The target was the bacterial ribosome hibernation promoting factor.

Target sequence: MDIRIQAIHFDATEQLKAFIQKKLEKLTRFADDIQAAEVVLKVVKPEVSNNKEASIKLKVNGADFFVDKTGNSFEESVDLCIDVLKRKLEKHKEA

Starting nanobody, numbered sequentially along the chain: QLQLVESGGGLVQPGGSLRLSCEASGFTIEDHILYWYRQAPGKQRELVAFINSNGSTGYADSVKGRFTISRDNAKNTVYLQMNSLRPEDTAIYYCAKRVLEDVELRDYWGKGTPVTVSS

Predicted complex (target, then binder):
Amino acid sequence: MDIRIQAIHFDATEQLKAFIQKKLEKLTRFADDIQAAEVVLKVVKPEVSNNKEASIKLKVNGADFFVDKTGNSFEESVDLCIDVLKRKLEKHKEA
Amino acid sequence: QLQLVESGGGLVQPGGSLRLSCEASGFTIEDHILYWYRQAPGKQRELVAFINSNGSTGYADSVKGRFTISRDNAKNTVYLQMNSLRPEDTAIYYCAKRVLEDVELRDYWGKGTPVTVSS
């Protein structure tokens, strides 16, 4: 799986990037045709609670899946995205 | 085809209320963050509110306590309830969602619905 991570107006730590890569690689347990993942991390302004935005697109043979979530940390937001993507991949296989 | 259609704008007196609607088609709002932005004449577009799929929300300080964003997944519609309206709330209000292409994050906008707060 080809993984690209972009942080808007900040530098994502190596720990955060590794966290994201590990979570995305676990999605291969639900689909063997995931070609790429695109991740964009952004702090939504104004500065409010739950303003750590994660946007994730999976490129799968025959479909693209896109999800975005906000949370109090980027890790939380990514986890919320992964939960949705897991269900989308399971549903796509059954169809 | 992706579409966002705002409605519910109009002329209202200071202290009044309006409810804006944004009906989405071409995607399911349940999986996405939905946004309300506004743009007053001669000013830059500003974020007003957003709603996550789990119902969590965020608001600009200028509208906190007066505006409420909500969603109805069954109708694929997002709402903005605006109470205690002030003349400075006069703007075109836009519904938006993120679009991601080649790691470039952009906003897709509706056509907007005008709101005028005036006596």

Every structure and ranking here came from computed predictions of the interface, not from measurement.

The first candidate, with tryptophan in place of Ser53 in the binder's CDR2, ranked far worse than the starting design. The serine had formed a hydrogen bond with the target's Lys69, whereas the mutant could not be placed on the target with confidence. A bulky indole probably did not fit where a small hydroxyl had served. The starting design remained the incumbent, the best design so far and the basis for the next candidate.

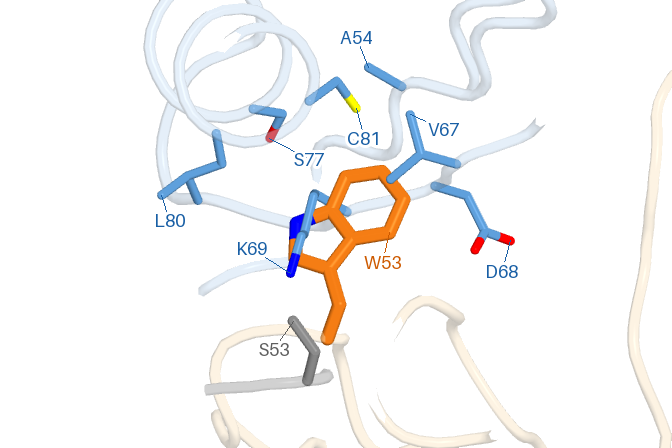
Tryptophan (orange) in place of Ser53 (gray), laid onto the earlier pose, with target residues including Asp68, Lys69 and Leu80 in blue. Only one of the repeated predictions is pictured each time, with dashes for its possible hydrogen bonds; the text goes by what most predictions agree on, which may be fewer bonds.

Two CDR2 mutations together, histidine in place of Phe50 and tyrosine in place of Asn52, ranked far worse. Phe50 had rested against the target's Val44, Val48 and Thr70, while Asn52 had touched target Lys69 and hydrogen-bonded to both the backbone and side chain of Thr70. No reliable pose emerged for the pair. A more polar ring beside the valines or a much larger residue beside the threonine could each have been responsible.

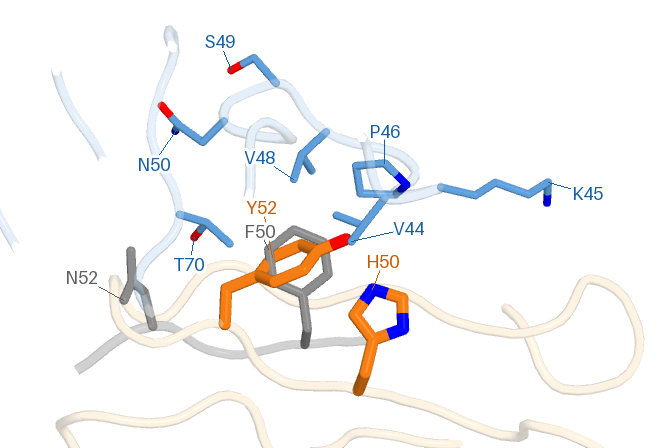
Histidine in place of Phe50 and tyrosine in place of Asn52, with target Val44, Val48 and Thr70.

Threonine in place of Arg98, in CDR3, also ranked far worse than the incumbent. Despite lying near the like charge of target Lys42, the arginine had made a salt bridge with target Glu53 and leaned on Phe66. The threonine variant had no dependable binding mode, plausibly because a short, neutral side chain could replace neither the reach nor the charge.

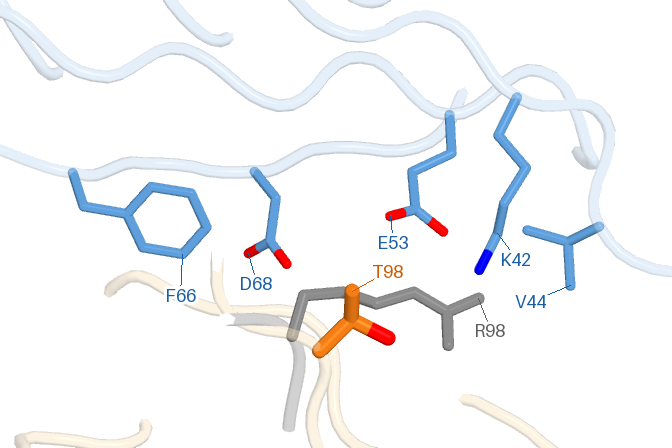
Threonine in place of Arg98, with target Lys42, Glu53 and Phe66.

With tyrosine in place of Leu105 in CDR3, the ranking was far worse. Leucine had made a hydrophobic contact with Val40 on a target strand. The new complex was too uncertain to interpret, though a longer, rigid ring may have been hard to accommodate there.

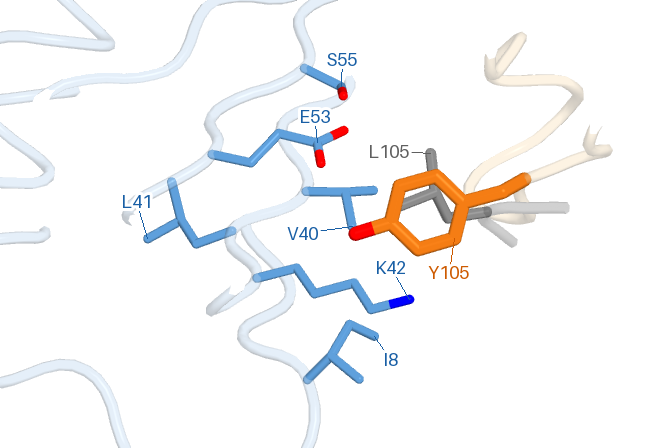
Tyrosine in place of Leu105, with target Ile8, Val40 and Lys42.

Aspartate in place of the same Leu105 ranked far worse as well, again without a trustworthy pose. A carboxylate is a poor partner for the target's Val40 and is costly to remove from water. Taken with the tyrosine result, this suggested that the position needed a nonpolar side chain of moderate size.

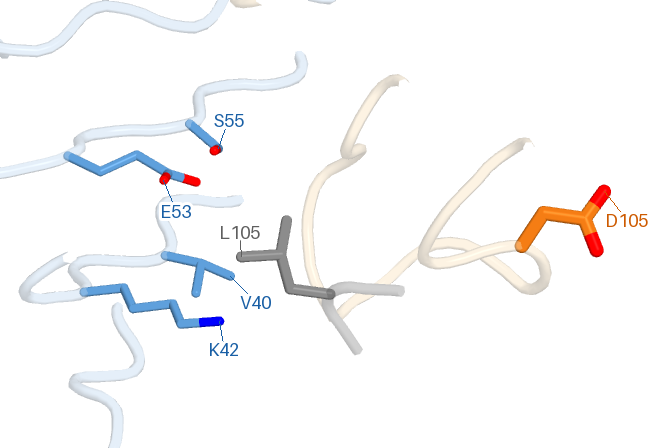
Aspartate in place of Leu105, laid onto the earlier pose, with target Val40, Lys42 and Glu53.

A candidate carrying aspartate in place of Glu101 in CDR3 ranked worse. The glutamate had only grazed the target's Glu38 and Lys57, and the aspartate grazed Lys57 alone. The larger changes were next door: binder Asp102 lost its salt bridge to target Arg4 and its backbone hydrogen bond to Glu38, and binder Leu100 came away from target Ser55. Shortening one side chain seemed to have unsettled the loop, even with the charge preserved.

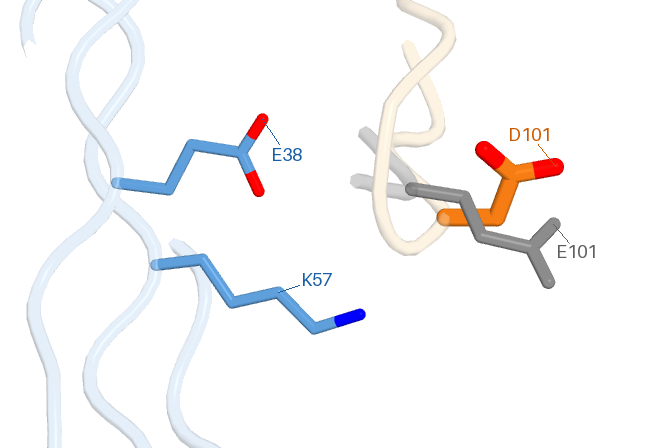
Aspartate in place of Glu101, with target Glu38 and Lys57.

Tyrosine in place of the neighbouring Asp102 ranked worse than the incumbent. The salt bridge to target Arg4 and the backbone hydrogen bond to Glu38 gave way to a faint contact with Glu38. The backbone of binder Val103 also switched its hydrogen bond from target Glu38 to Gln6. The ring apparently offered little in exchange for the charge pair.

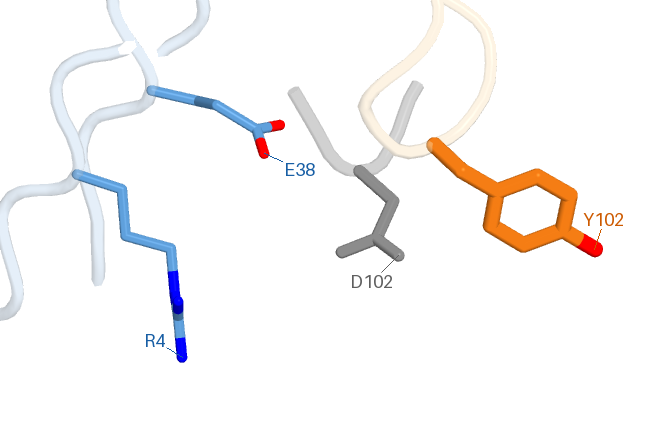
Tyrosine in place of Asp102, with target Arg4 and Glu38.

Glycine in place of Ser56, in CDR2, ranked better. Both residues merely brushed the target's Asn50, and the binder's framework residue Leu47 lost its contact with target Pro46, so the contacts did not explain the gain. Glycine allows backbone angles that other residues disfavor, which may have eased the CDR2 turn. This candidate became the incumbent.

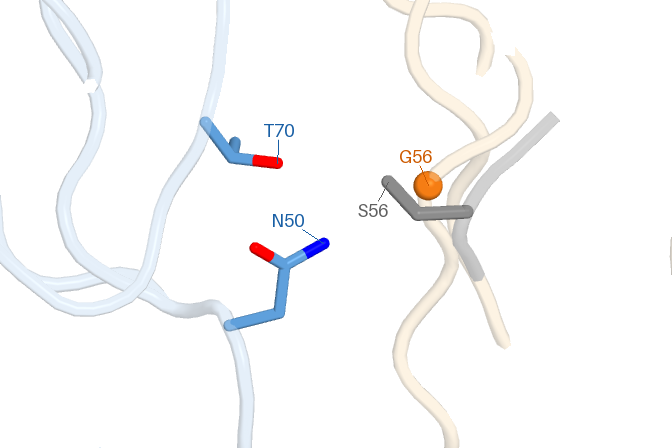
Glycine in place of Ser56, with target Asn50 and Thr70.

The next candidate combined tyrosine in place of Glu30 in CDR1 with phenylalanine in place of Val103 in CDR3, and it ranked better. Glu30 had had no steady partner, but Tyr30 reached a target helix, lying against Val84 and hydrogen-bonding to Arg87, while its backbone bonded to Lys69. Nearby, binder Asp31 gained contact with target Val67 and a backbone-to-backbone hydrogen bond with Asp68, and binder His32 bonded to the backbone of target Phe66.

Phe103 lay against target Arg4 and Glu38 as the valine had, although binder Glu101 and Asp102 lost salt bridges. The pattern suggested a more closely seated CDR1, but neither mutation was tested alone. Both were carried forward.

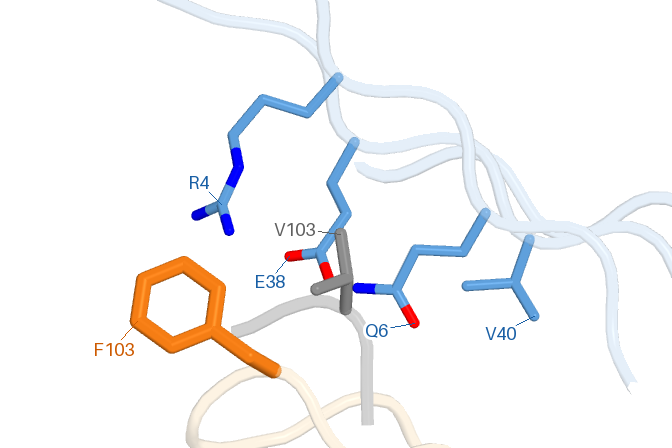
Phenylalanine in place of Val103, with target Arg4, Gln6, Glu38 and Val40.

Against this new incumbent, asparagine in place of Tyr35 in CDR1 ranked far worse. The tyrosine had hydrogen-bonded to target Glu53, while the asparagine made no lasting contact with the target. Binder Asn52 also lost its packing against target Thr70. Asparagine was probably too short to fill the space left by the ring.

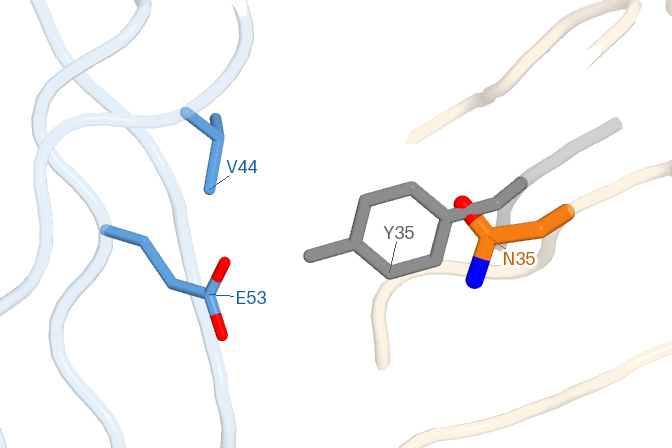
Asparagine in place of Tyr35, with target Val44 and Glu53.

Phenylalanine in place of Tyr35 ranked better. It too gave up the hydrogen bond, only skimming the target's Val44 and Glu53, while binder Arg98 gained a contact with target Asp68. Since both replacements lost the bond and only the aromatic one improved the ranking, the ring appeared to matter more than the hydroxyl, perhaps as a support for neighbouring side chains. Phe35 was kept in the incumbent.

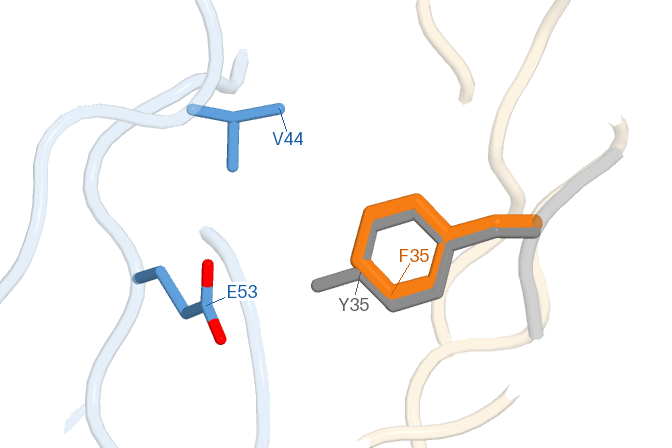
Phenylalanine in place of Tyr35, with target Val44 and Glu53.

Pairing arginine in place of Ile33 in CDR1 with valine in place of Gly58 in CDR2 gave a far worse ranking. Ile33 had nestled against the target's Glu53, Asp68, Lys69 and Thr70. Arginine kept the backbone hydrogen bond to Asp68, touched Val44 and formed a salt bridge with Glu53, but it came close to the positive charge of target Lys42. Val58 met target Lys45 and Pro46, whereas the glycine had hardly reached Val48 and Ser49. The binder shifted, and its Asp31 lost the salt bridge to target Lys88. Whichever mutation drove the movement, the new contacts did not seem to make up for it.

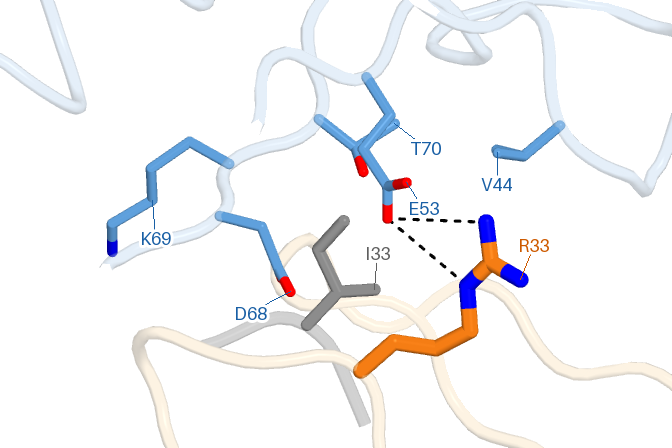
Arginine in place of Ile33, with target Val44, Glu53, Asp68, Lys69 and Thr70.

Aspartate in place of Asn52 in CDR2 left the ranking about the same. Similar in size and shape to asparagine, it kept the contact with target Lys69 and the hydrogen bond to the backbone of Thr70, and it bonded to that threonine's side chain too. Small losses, including the contact of binder Tyr30 with target Val84, may have offset any benefit. The incumbent retained Asn52.

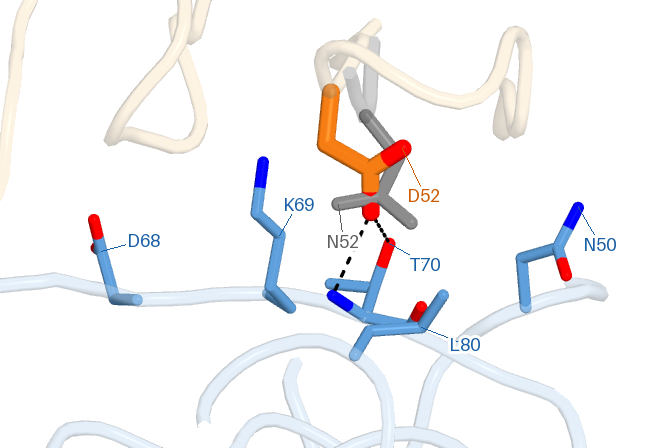
Aspartate in place of Asn52, with target Asn50, Lys69 and Thr70.

Glutamine in place of Asn52, together with histidine in place of Phe103, ranked far worse. The predictions settled on no convincing pose, leaving in doubt both the hold of CDR2 on target Lys69 and Thr70 and that of CDR3 on Arg4, Gln6 and Glu38. Glutamine's extra methylene may have misplaced its amide, or histidine may have packed less well than phenylalanine. The two effects could not be separated.

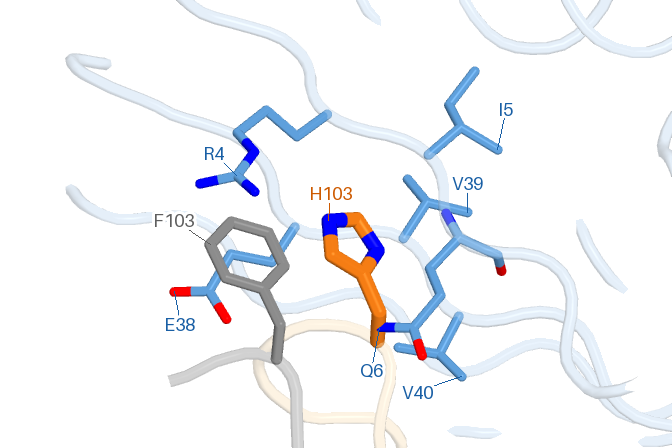
Histidine in place of Phe103, laid onto the earlier pose, with target Arg4, Gln6 and Glu38.

A candidate with asparagine in place of Tyr30 and serine back in place of Gly56 ranked worse. Asn30 kept neither the contact with target Val84 nor the backbone bond to Lys69, and binder Asp31 and His32 lost their hydrogen bonds to the target's backbone. Ser56 did bond to target Asn50, and binder Phe103 packed more widely. The result was consistent with Tyr30 steadying CDR1, although undoing the favorable glycine could also have contributed.

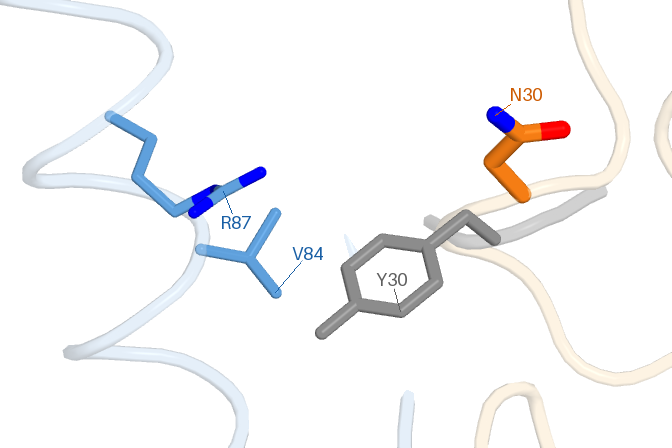
Asparagine in place of Tyr30, with target Val84 and Arg87.

Histidine in place of Asp31, in CDR1, ranked far worse than the incumbent. The aspartate had formed a salt bridge with Lys88 on the target helix, touched Val67 and paired its backbone with that of Asp68. Histidine managed only a glancing contact with Asp68, and the binder's flanking Tyr30 and His32 lost hydrogen bonds too. The negative charge probably helped to anchor this whole stretch of the loop.

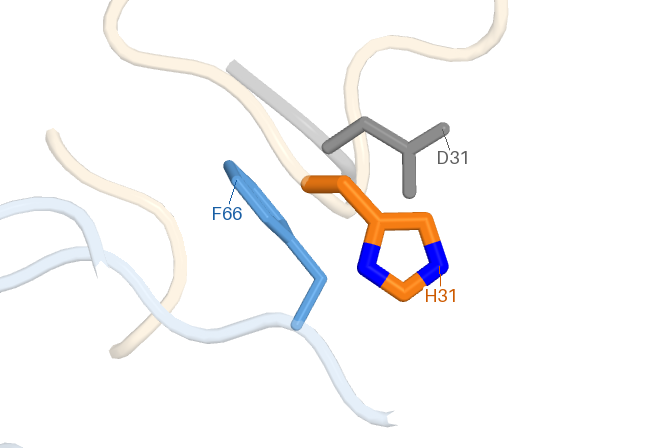
Histidine in place of Asp31, with the old binder laid onto the new pose and target Phe66 drawn.

The ranking was far worse with isoleucine in place of His32 in CDR1 and asparagine in place of Arg98 in CDR3. Isoleucine still lay against target Phe66, but its side chain could not make histidine's hydrogen bonds to Asp68 and the Phe66 backbone. Asn98 hydrogen-bonded to target Glu53 and Asp68, with no salt bridge, and binder Tyr30 and Asp31 also lost contacts. Either mutation might have been costly, and the earlier threonine result likewise pointed to a need for arginine at binder position 98.

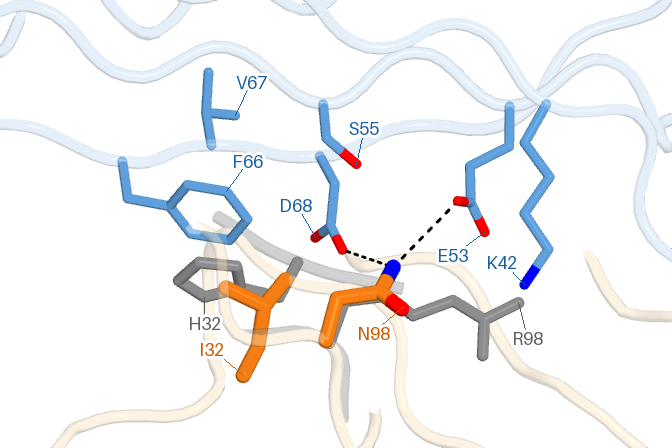
Isoleucine in place of His32 and asparagine in place of Arg98, with target Glu53, Phe66 and Asp68.

Tryptophan in place of Tyr30 plus arginine in place of Ile33, both in CDR1, ranked far worse. Trp30 scarcely reached target Lys69 and did not keep the tyrosine's contact with Val84. Arg33 again traded the isoleucine's packing for a spot beside target Val44 and Lys42, this time without a salt bridge to Glu53. The binder moved, and its Asp31 paired with target Lys69 instead of Lys88. Both candidates containing Arg33 had shifted in this way, which made the arginine a likely cause, though it was never tested alone.

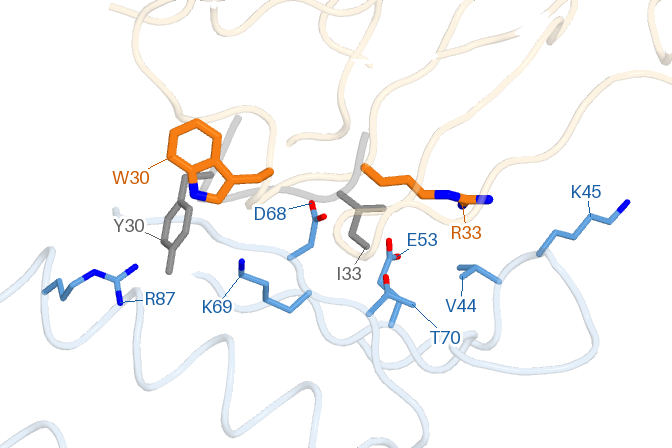
Tryptophan in place of Tyr30 and arginine in place of Ile33, with target Val44, Glu53, Lys69 and Arg87.

The best design overall carried tyrosine in place of Glu30, phenylalanine in place of Tyr35, glycine in place of Ser56 and phenylalanine in place of Val103. It ranked far better than the starting design, and its interface was predicted with confidence.

Final sequence: QLQLVESGGGLVQPGGSLRLSCEASGFTIYDHILFWYRQAPGKQRELVAFINSNGGTGYADSVKGRFTISRDNAKNTVYLQMNSLRPEDTAIYYCAKRVLEDFELRDYWGKGTPVTVSS

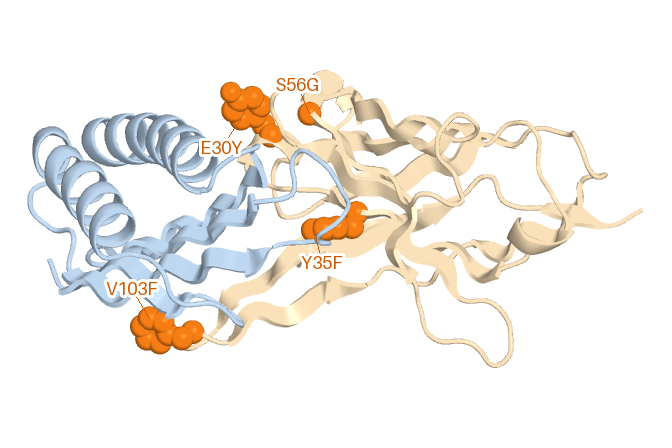
The whole final complex, with the target in pale blue, the binder in pale orange and the side chains that differ from the start as orange spheres.

The predictions favored a binder whose CDR1 lay along the target strand from Phe66 to Thr70 and reached the nearby helix. In the best design this meant tyrosine at position 30 against target Val84, an acid at 31 for target Lys88, a hydrogen-bonding histidine at 32 and a compact hydrophobic residue at 33. Position 35 did best with an aromatic ring lacking the hydroxyl. In CDR2, the favored arrangement was phenylalanine at 50 against target Val44 and Val48, asparagine or aspartate at 52 for target Thr70, a small polar residue at 53 and glycine at 56.

In CDR3, the predictions favored arginine at 98 for target Glu53, leucines at 100 and 105 around target Val40, and the original acids at 101 and 102, with phenylalanine accommodated at 103 beside target Arg4 and Glu38. They argued against great bulk at binder position 53, an acid or a large ring at 105, a short polar residue at 35, loss of the charge at 31 or 98 and, less certainly, a positive charge at 33 near the target's Lys42.